Student: The target is a Cro/CI family transcriptional regulator from Gammaproteobacteria: MSPIEVAVKAVGSQAALARELGVSAPFVSQMVSGVKNVPPGLCRAIEALTGGEVTAEQLRPDVFERVATESAA

The starting binder is a nanobody, numbered sequentially along its chain: QVQLVESGGGLVQAGGSLRLSCAASGSTSGLHIMGWYRQAPGKQRDFLAVIFDDGRTKYADSVKGRFTISRDNAKNTAYLQMNSLKVEDTAVYYCAAFIRGGGLKTYWGQGTQVTVSS

Folding the sequences together gives this model.
């Protein structure tokens, strides 16, 4: 289960997550399907809404945690 | 525009307690969630606790039972009561606020140092 799917489950539904975040339900659906990335500016809000069950680092590791790749490290 | 000011940090012996405060000022309409994070040197900023405008609370597993978040909506202030402090709790503690307005907007305080000595 992807981090955004875990967040949907933790909040209760895609509609509930959209309402809490103040975004459209289609936008949440697009994040769940992988059509859109989670915007970096929403990651800490999603983390807060889930009580840390999903972290900003899990949602966008390219933004919040920059660990050298195993081949580049 | 929202400003967050943390207070209550300092040096404390292991097993001790501290109470952090975070006062929000400015455009605080729609102040949905207040919370606390911490960051130790060389580590990621970690989620600790949040309190919603309706009084719901959520905690990271690492601090459940030791930390308690509370909120005074009239003062737009959140508190973090930290008990049974451990050396690994040493970090800069940051207040966060999440405010409604075309998506949740995130605001951070400057941080307050908490140092737990053995």
């Amino acid at each position: 289960m992807s981090p955004i799917e875990v967040a949907v489950k933790a909040v209760g539904s895609q509609a509930a997550l959209a309402r809490e975040l103040g975004v459209s339900a289609p936008f949440v659906s697009q994040m769940v399907s992988g059509v859109k990335n989670v915007p970096p500016g929403l990651c800490r809000a999603i983390e807060a809404l889930t009580g840390g069950e999903v972290t900003a680092e899990q949602l966008r590791p390219d933004v919040f945690e920059r660990v050298a790749t195993e081949s580049a490290a | 525009q929202v400003q967050l000011v943390e207070s209550g940090g300092g040096l404390v012996q292991a097993g001790g307690s501290l109470r952090l405060s975070c006062a929000a000022s400015g455009s605080t309409s729609g102040l949905h969630i207040m919370g606390w994070y911490r960051q130790a040197p060389g580590k990621q900023r970690d989620f600790l606790a949040v309190i919603f405008d309706d009084g719901r609370t959520k905690y990271a597993d690492s601090v459940k039972g030791r930390f308690t978040i509370s909120r005074d909506n009239a003062k737009n202030t959140a508190y973090l009561q930290m008990n049974s402090l451990k050396v690994e709790d040493t970090a800069v503690y940051y207040c966060a606020a999440f405010i409604r307005g075309g998506g949740l907007k995130t605001y951070w305080g400057q941080g307050t140092q908490v140092t737990v000595s053995s």

How does it sit?

Tutor: Its CDRs and framework lie against the target's helical stretch from Arg44 to Leu49, while CDR1, CDR2 and CDR3 also reach target residues Glu20 to Gly22. Everything I say about structures and binding comes from computation, not measurement.

Student: The first step is Y59S, in CDR2, where Tyr59 grazes target Gly51. How does it affect recognition?

Tutor: Predicted recognition is essentially the same. Serine also grazes Gly51, so the ring probably adds little.

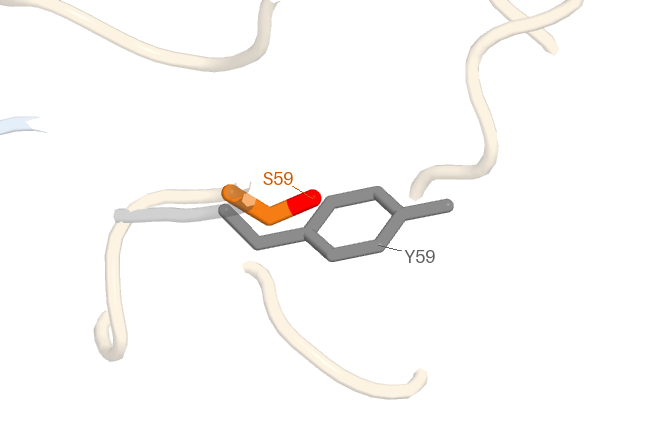
Y59S, with no target residue close enough to draw; close-ups show old side chains in gray, new ones in orange and target residues in blue. Here and below, any dashes link polar atoms that lie close in one sampled model; the discussion ignores those that don't recur across predictions.

Student: CDR2's Arg56 forms a salt bridge with target Glu20. True or false: R56L would cost some binding.

Tutor: False; modelled binding is retained. Leucine makes no lasting contact, so that bridge seems dispensable.

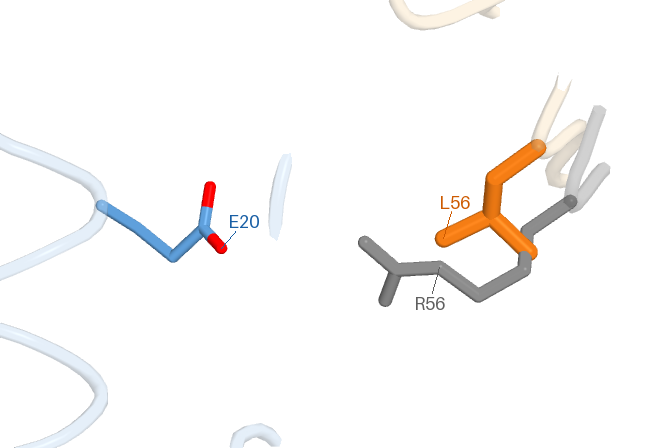
R56L beside target Glu20.

Student: In CDR3, Gly102 brushes target Gly22 and Gly103 makes a backbone hydrogen bond to it. Is G102A/G103K beneficial, detrimental or neutral?

Tutor: Neutral, in the prediction. Neither new residue holds onto the target, but binder Arg100 now packs against target Leu21 and Gly22, perhaps compensating.

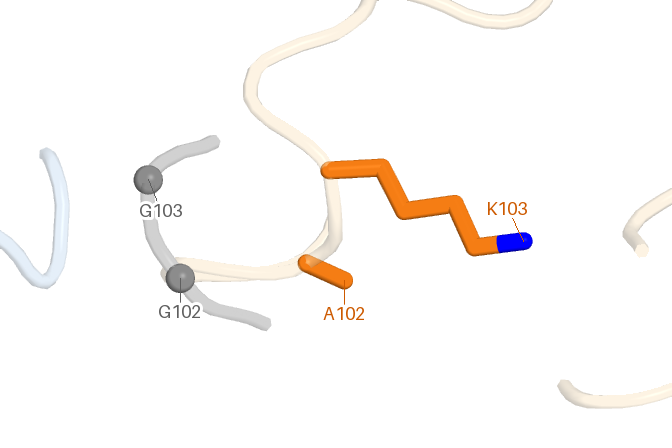
G102A/G103K, with the old binder laid onto the new pose and no target residue close enough to draw.

Student: CDR3's Leu104 rests on target Leu21 and Ala45, with a backbone hydrogen bond to Leu21. Would you expect L104R to help engagement?

Tutor: No, it should hinder it. Arginine gives up those contacts for target Leu42. A charged side chain probably suits this nonpolar patch poorly.

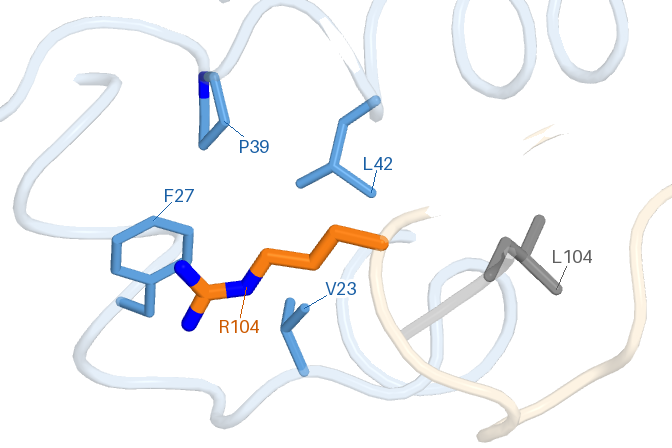
L104R near target Val23, Phe27, Pro39 and Leu42, with the old binder laid onto the new pose.

Student: CDR1's His32 hydrogen-bonds to target Glu20. What does H32R do to recognition?

Tutor: Predicted recognition improves, making this the incumbent. Arg32 forms a salt bridge with Glu20 while binder Arg56 loses its own. Arginine's length and dependable positive charge plausibly suit the carboxylate better than histidine does.

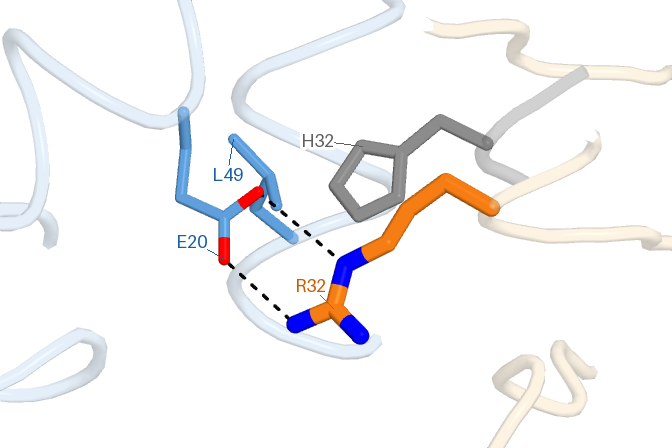
H32R with target Glu20 and Leu49.

Student: CDR2's Val50 sits on target Ala48, and CDR3's Phe98 covers target Arg44, Ala45 and Ala48. True or false: V50L/F98T would cost binding.

Tutor: True; the predicted loss is large, and no reliable pose emerges. Leucine may crowd the helix or threonine leave it uncovered, but this pair cannot tell us which.

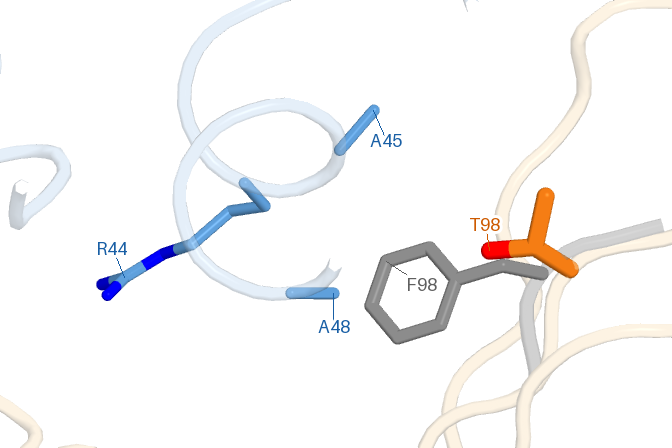
F98T with target Arg44, Ala45 and Ala48, the variant laid onto the earlier design's pose.

Student: In the incumbent, Leu104 packs against target Ala45 and Leu49. Which label fits L104S?

Tutor: Detrimental, as modelled. Serine only skims target Gly41 and Leu42, and is probably too small and polar to replace leucine's packing.

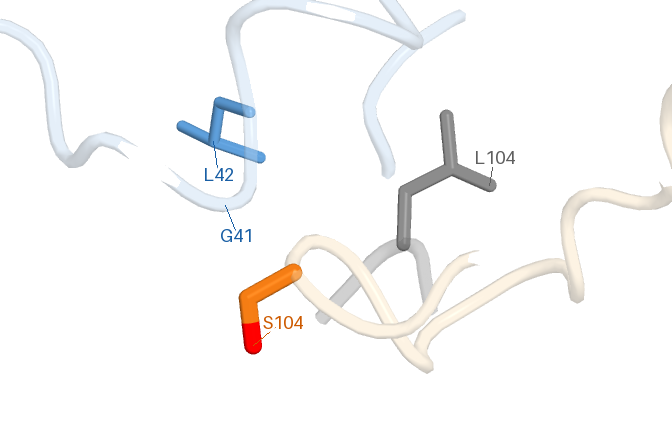
L104S near target Gly41 and Leu42, with the old binder laid onto the new pose.

Student: CDR1's Ile33 touches target Ala48 and Leu49. Would I33L help engagement?

Tutor: Yes, it should, and it joins Arg32 in the incumbent. Leu33 keeps only Leu49, but binder Tyr37 gains a hydrogen bond to target Arg44's backbone, and binder Phe47 reaches Ala48. Moving the side chain's branch point may let the framework settle more snugly.

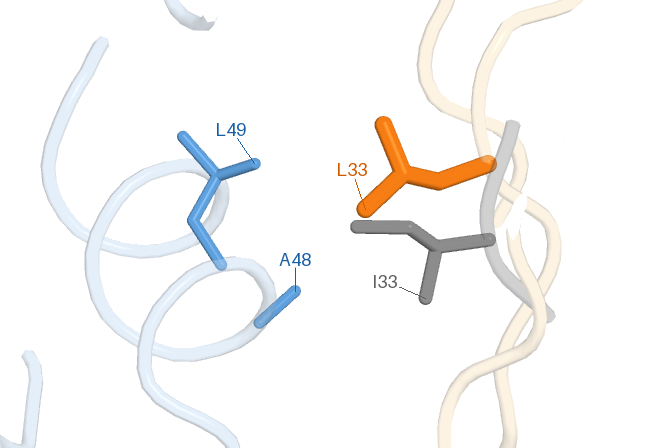
I33L with target Ala48 and Leu49.

Student: Arg32 pairs with target Glu20, and Val50 meets target Ala48. Help me understand the effect of R32K/V50P.

Tutor: Predicted recognition suffers badly, leaving no trustworthy pose. Proline could distort the binder's strand, though lysine may share the blame.

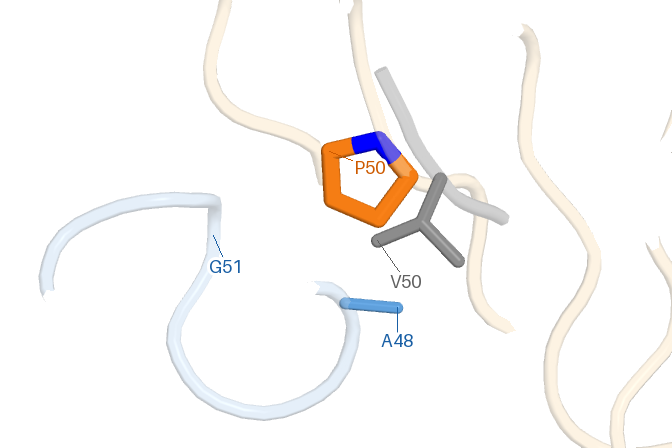
V50P with target Ala48 and Gly51.

Student: Leu104 now lies on target Leu21 and Ala45, with its backbone bond to Leu21. True or false: L104F would cost binding.

Tutor: True, binding is predicted to weaken. The ring reaches target Val23, Phe27, Pro39, Gly41 and Leu42, but the backbone bond goes, and binder Phe98 leaves target Arg44 and Ala48. The wider contact apparently does not repay that rearrangement.

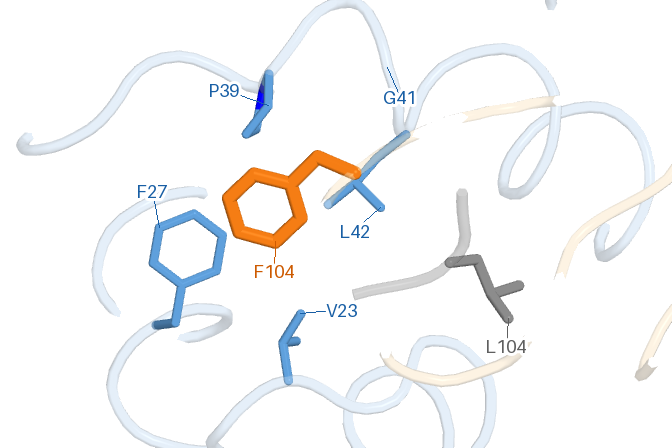
L104F among target Val23, Phe27, Pro39, Gly41 and Leu42, with the old binder laid onto the new pose.

Student: Arg32 has its bridge to target Glu20, and CDR3's Arg100 hydrogen-bonds to target Arg19's backbone. Choose a label for R32Y/R100H.

Tutor: Beneficial, by prediction, so both swaps enter the incumbent. Tyr32 hydrogen-bonds to Glu20 and packs against it, while His100 only brushes target Arg19 through Gly22. The ring's packing may help, but this step alone cannot apportion credit.

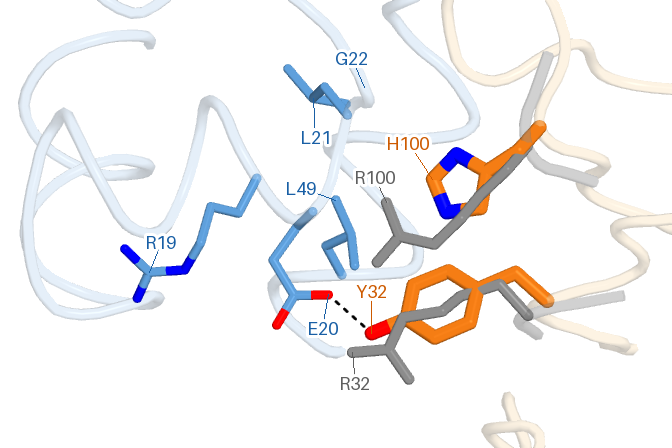
R32Y/R100H with target Arg19 through Gly22 and Leu49.

Student: Val50 still rests on target Ala48. Would you expect V50I to help?

Tutor: No, it should hinder engagement severely. Isoleucine still packs on Ala48, so the contacts don't explain the drop. I suspect there is no room for an extra carbon.

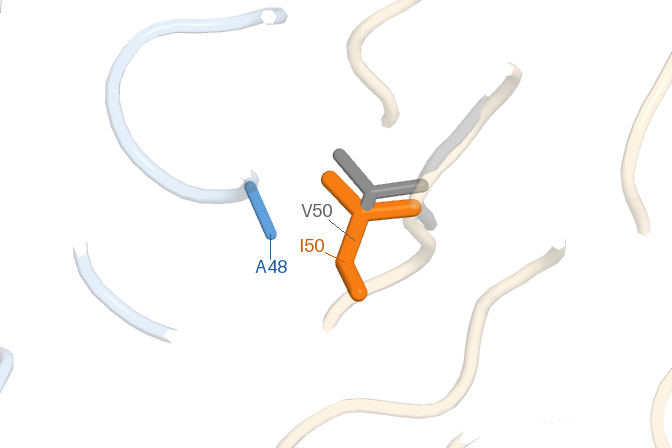
V50I against target Ala48.

Student: What about recognition with V50L/H100K, replacing the valine on target Ala48 and the histidine skimming target Arg19 through Gly22?

Tutor: It suffers greatly in the model, which finds no convincing pose. Given the isoleucine result I suspect Leu50, though it is not isolated here.

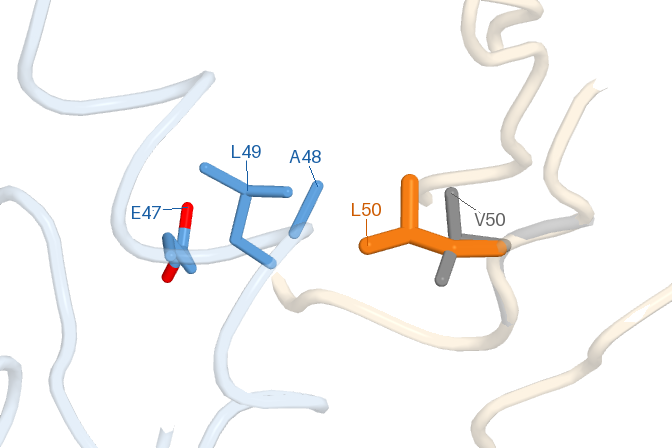
V50L with target Glu47, Ala48 and Leu49, the variant laid onto the earlier design's pose.

Student: True or false: V50W, at that same contact with target Ala48, would cost binding.

Tutor: True, and the computed loss is severe, with no dependable pose. Tryptophan's bulk probably keeps the helix from seating.

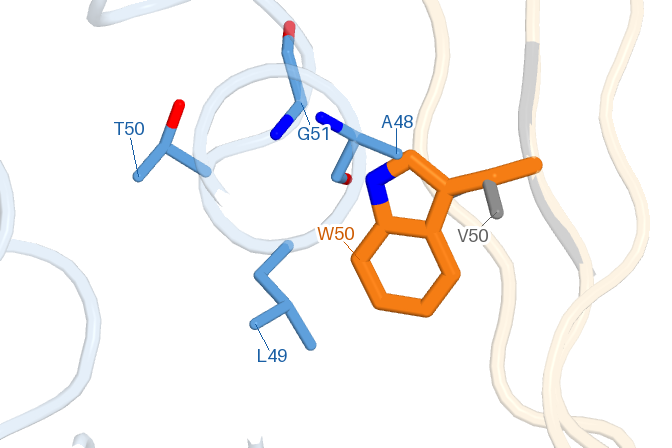
V50W with target Ala48 through Gly51, the variant laid onto the earlier design's pose.

Student: His100 lightly touches target Arg19 through Gly22. How would you label H100R?

Tutor: Neutral in the model, so the incumbent keeps histidine. Arginine finds no stable partner. Since reversing this swap changes little, Tyr32 probably supplied the earlier gain.

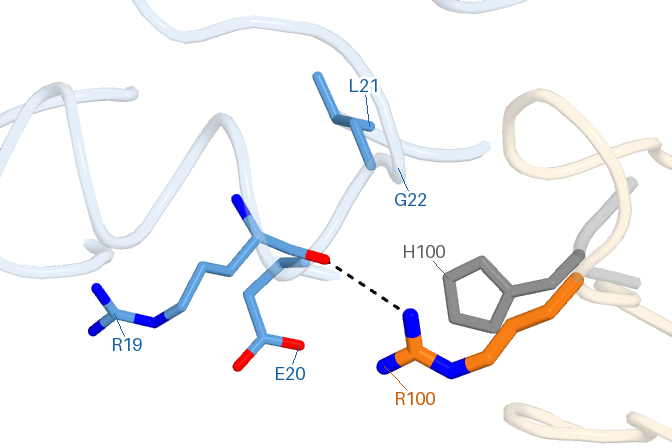
H100R near target Arg19 through Gly22.

Student: CDR3's Thr106 grazes target Gly41, Arg44 and Ala45. Would T106I help engagement?

Tutor: No, it is expected to hinder it. Isoleucine packs against Arg44 and gains a backbone hydrogen bond with Gly41, so the contacts leave this loss unexplained.

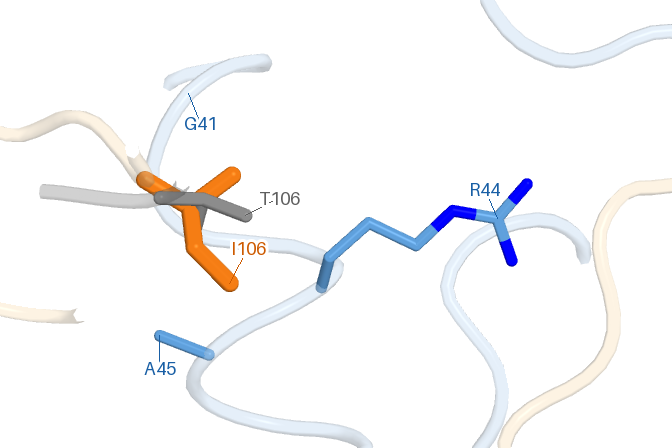
T106I with target Gly41, Arg44 and Ala45.

Student: Tyr32 bonds to and packs against target Glu20, and Tyr59 grazes target Gly51. How does Y32R/Y59A affect recognition?

Tutor: Predicted recognition suffers. Arg32 restores the salt bridge, and Ala59 still grazes Gly51. Serine was tolerated at 59, so losing Tyr32 is the likelier cause, though both changed together.

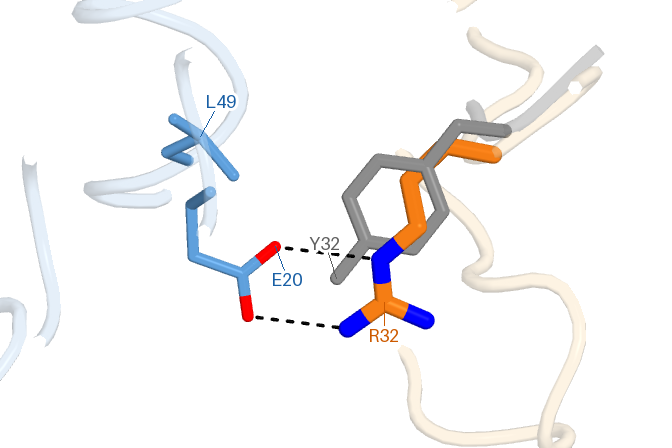
Y32R with target Glu20 and Leu49.

Student: Phe98 covers target Arg44, Ala45 and Ala48. True or false: F98W would cost binding.

Tutor: True, modelled binding falls. Tryptophan touches the same residues, but binder Tyr32 loses its packing on target Glu20, and binder Leu104 its backbone bond to target Leu21. The larger ring may displace its neighbours.

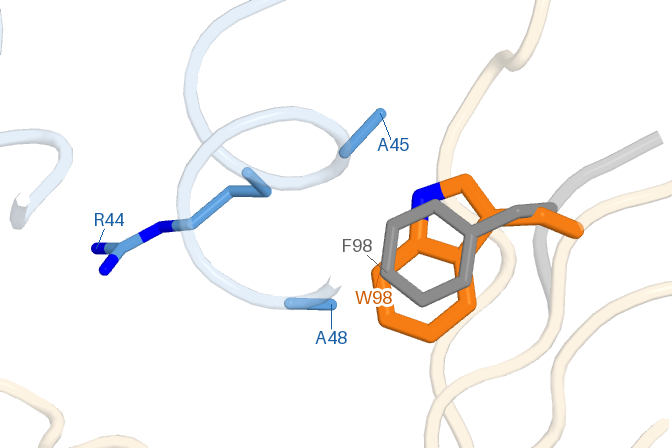
F98W over target Arg44, Ala45 and Ala48.

Student: Which design is best overall?

Tutor: The one carrying H32Y/I33L/R100H, predicted to bind far better than the start, with a confidently modelled interface: QVQLVESGGGLVQAGGSLRLSCAASGSTSGLYLMGWYRQAPGKQRDFLAVIFDDGRTKYADSVKGRFTISRDNAKNTAYLQMNSLKVEDTAVYYCAAFIHGGGLKTYWGQGTQVTVSS

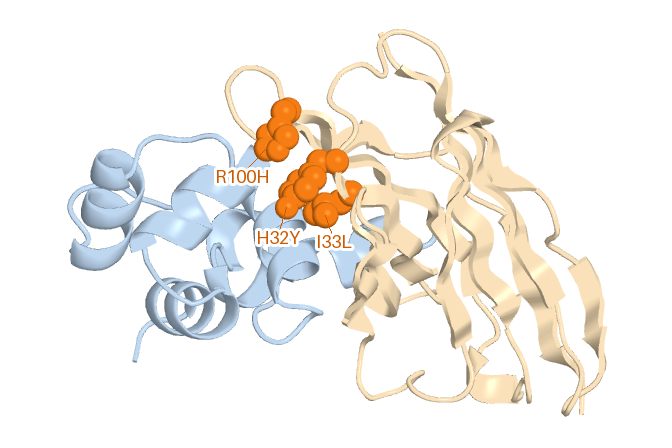
The final complex, with the target pale blue, the binder pale orange and side chains that differ from the start as orange spheres.

Student: So what does this target want from a binder?

Tutor: The predictions favor closely fitted nonpolar side chains along its helix: binder Val50 on Ala48, Leu33 and Phe52 on Leu49, Phe98 across Arg44, Ala45 and Ala48, and Leu104 on Ala45 and nearby Leu21. At target Glu20 they favor Tyr32, which both packs and hydrogen-bonds. Binder Tyr37, Phe47 and Trp108 cover target Arg44 and Glu47 between them, and binder Lys58 bonds to target Leu49's backbone, though none of these was varied.

Binder positions 56, 59, 100, 102 and 103 tolerate some change. Above all, the predictions argue against replacing Val50, since every variant that does so fares far worse. They also disfavor tryptophan at 98, isoleucine at 106, and arginine, serine or phenylalanine at 104. Here, fit seems to matter more than added bulk or extra contacts.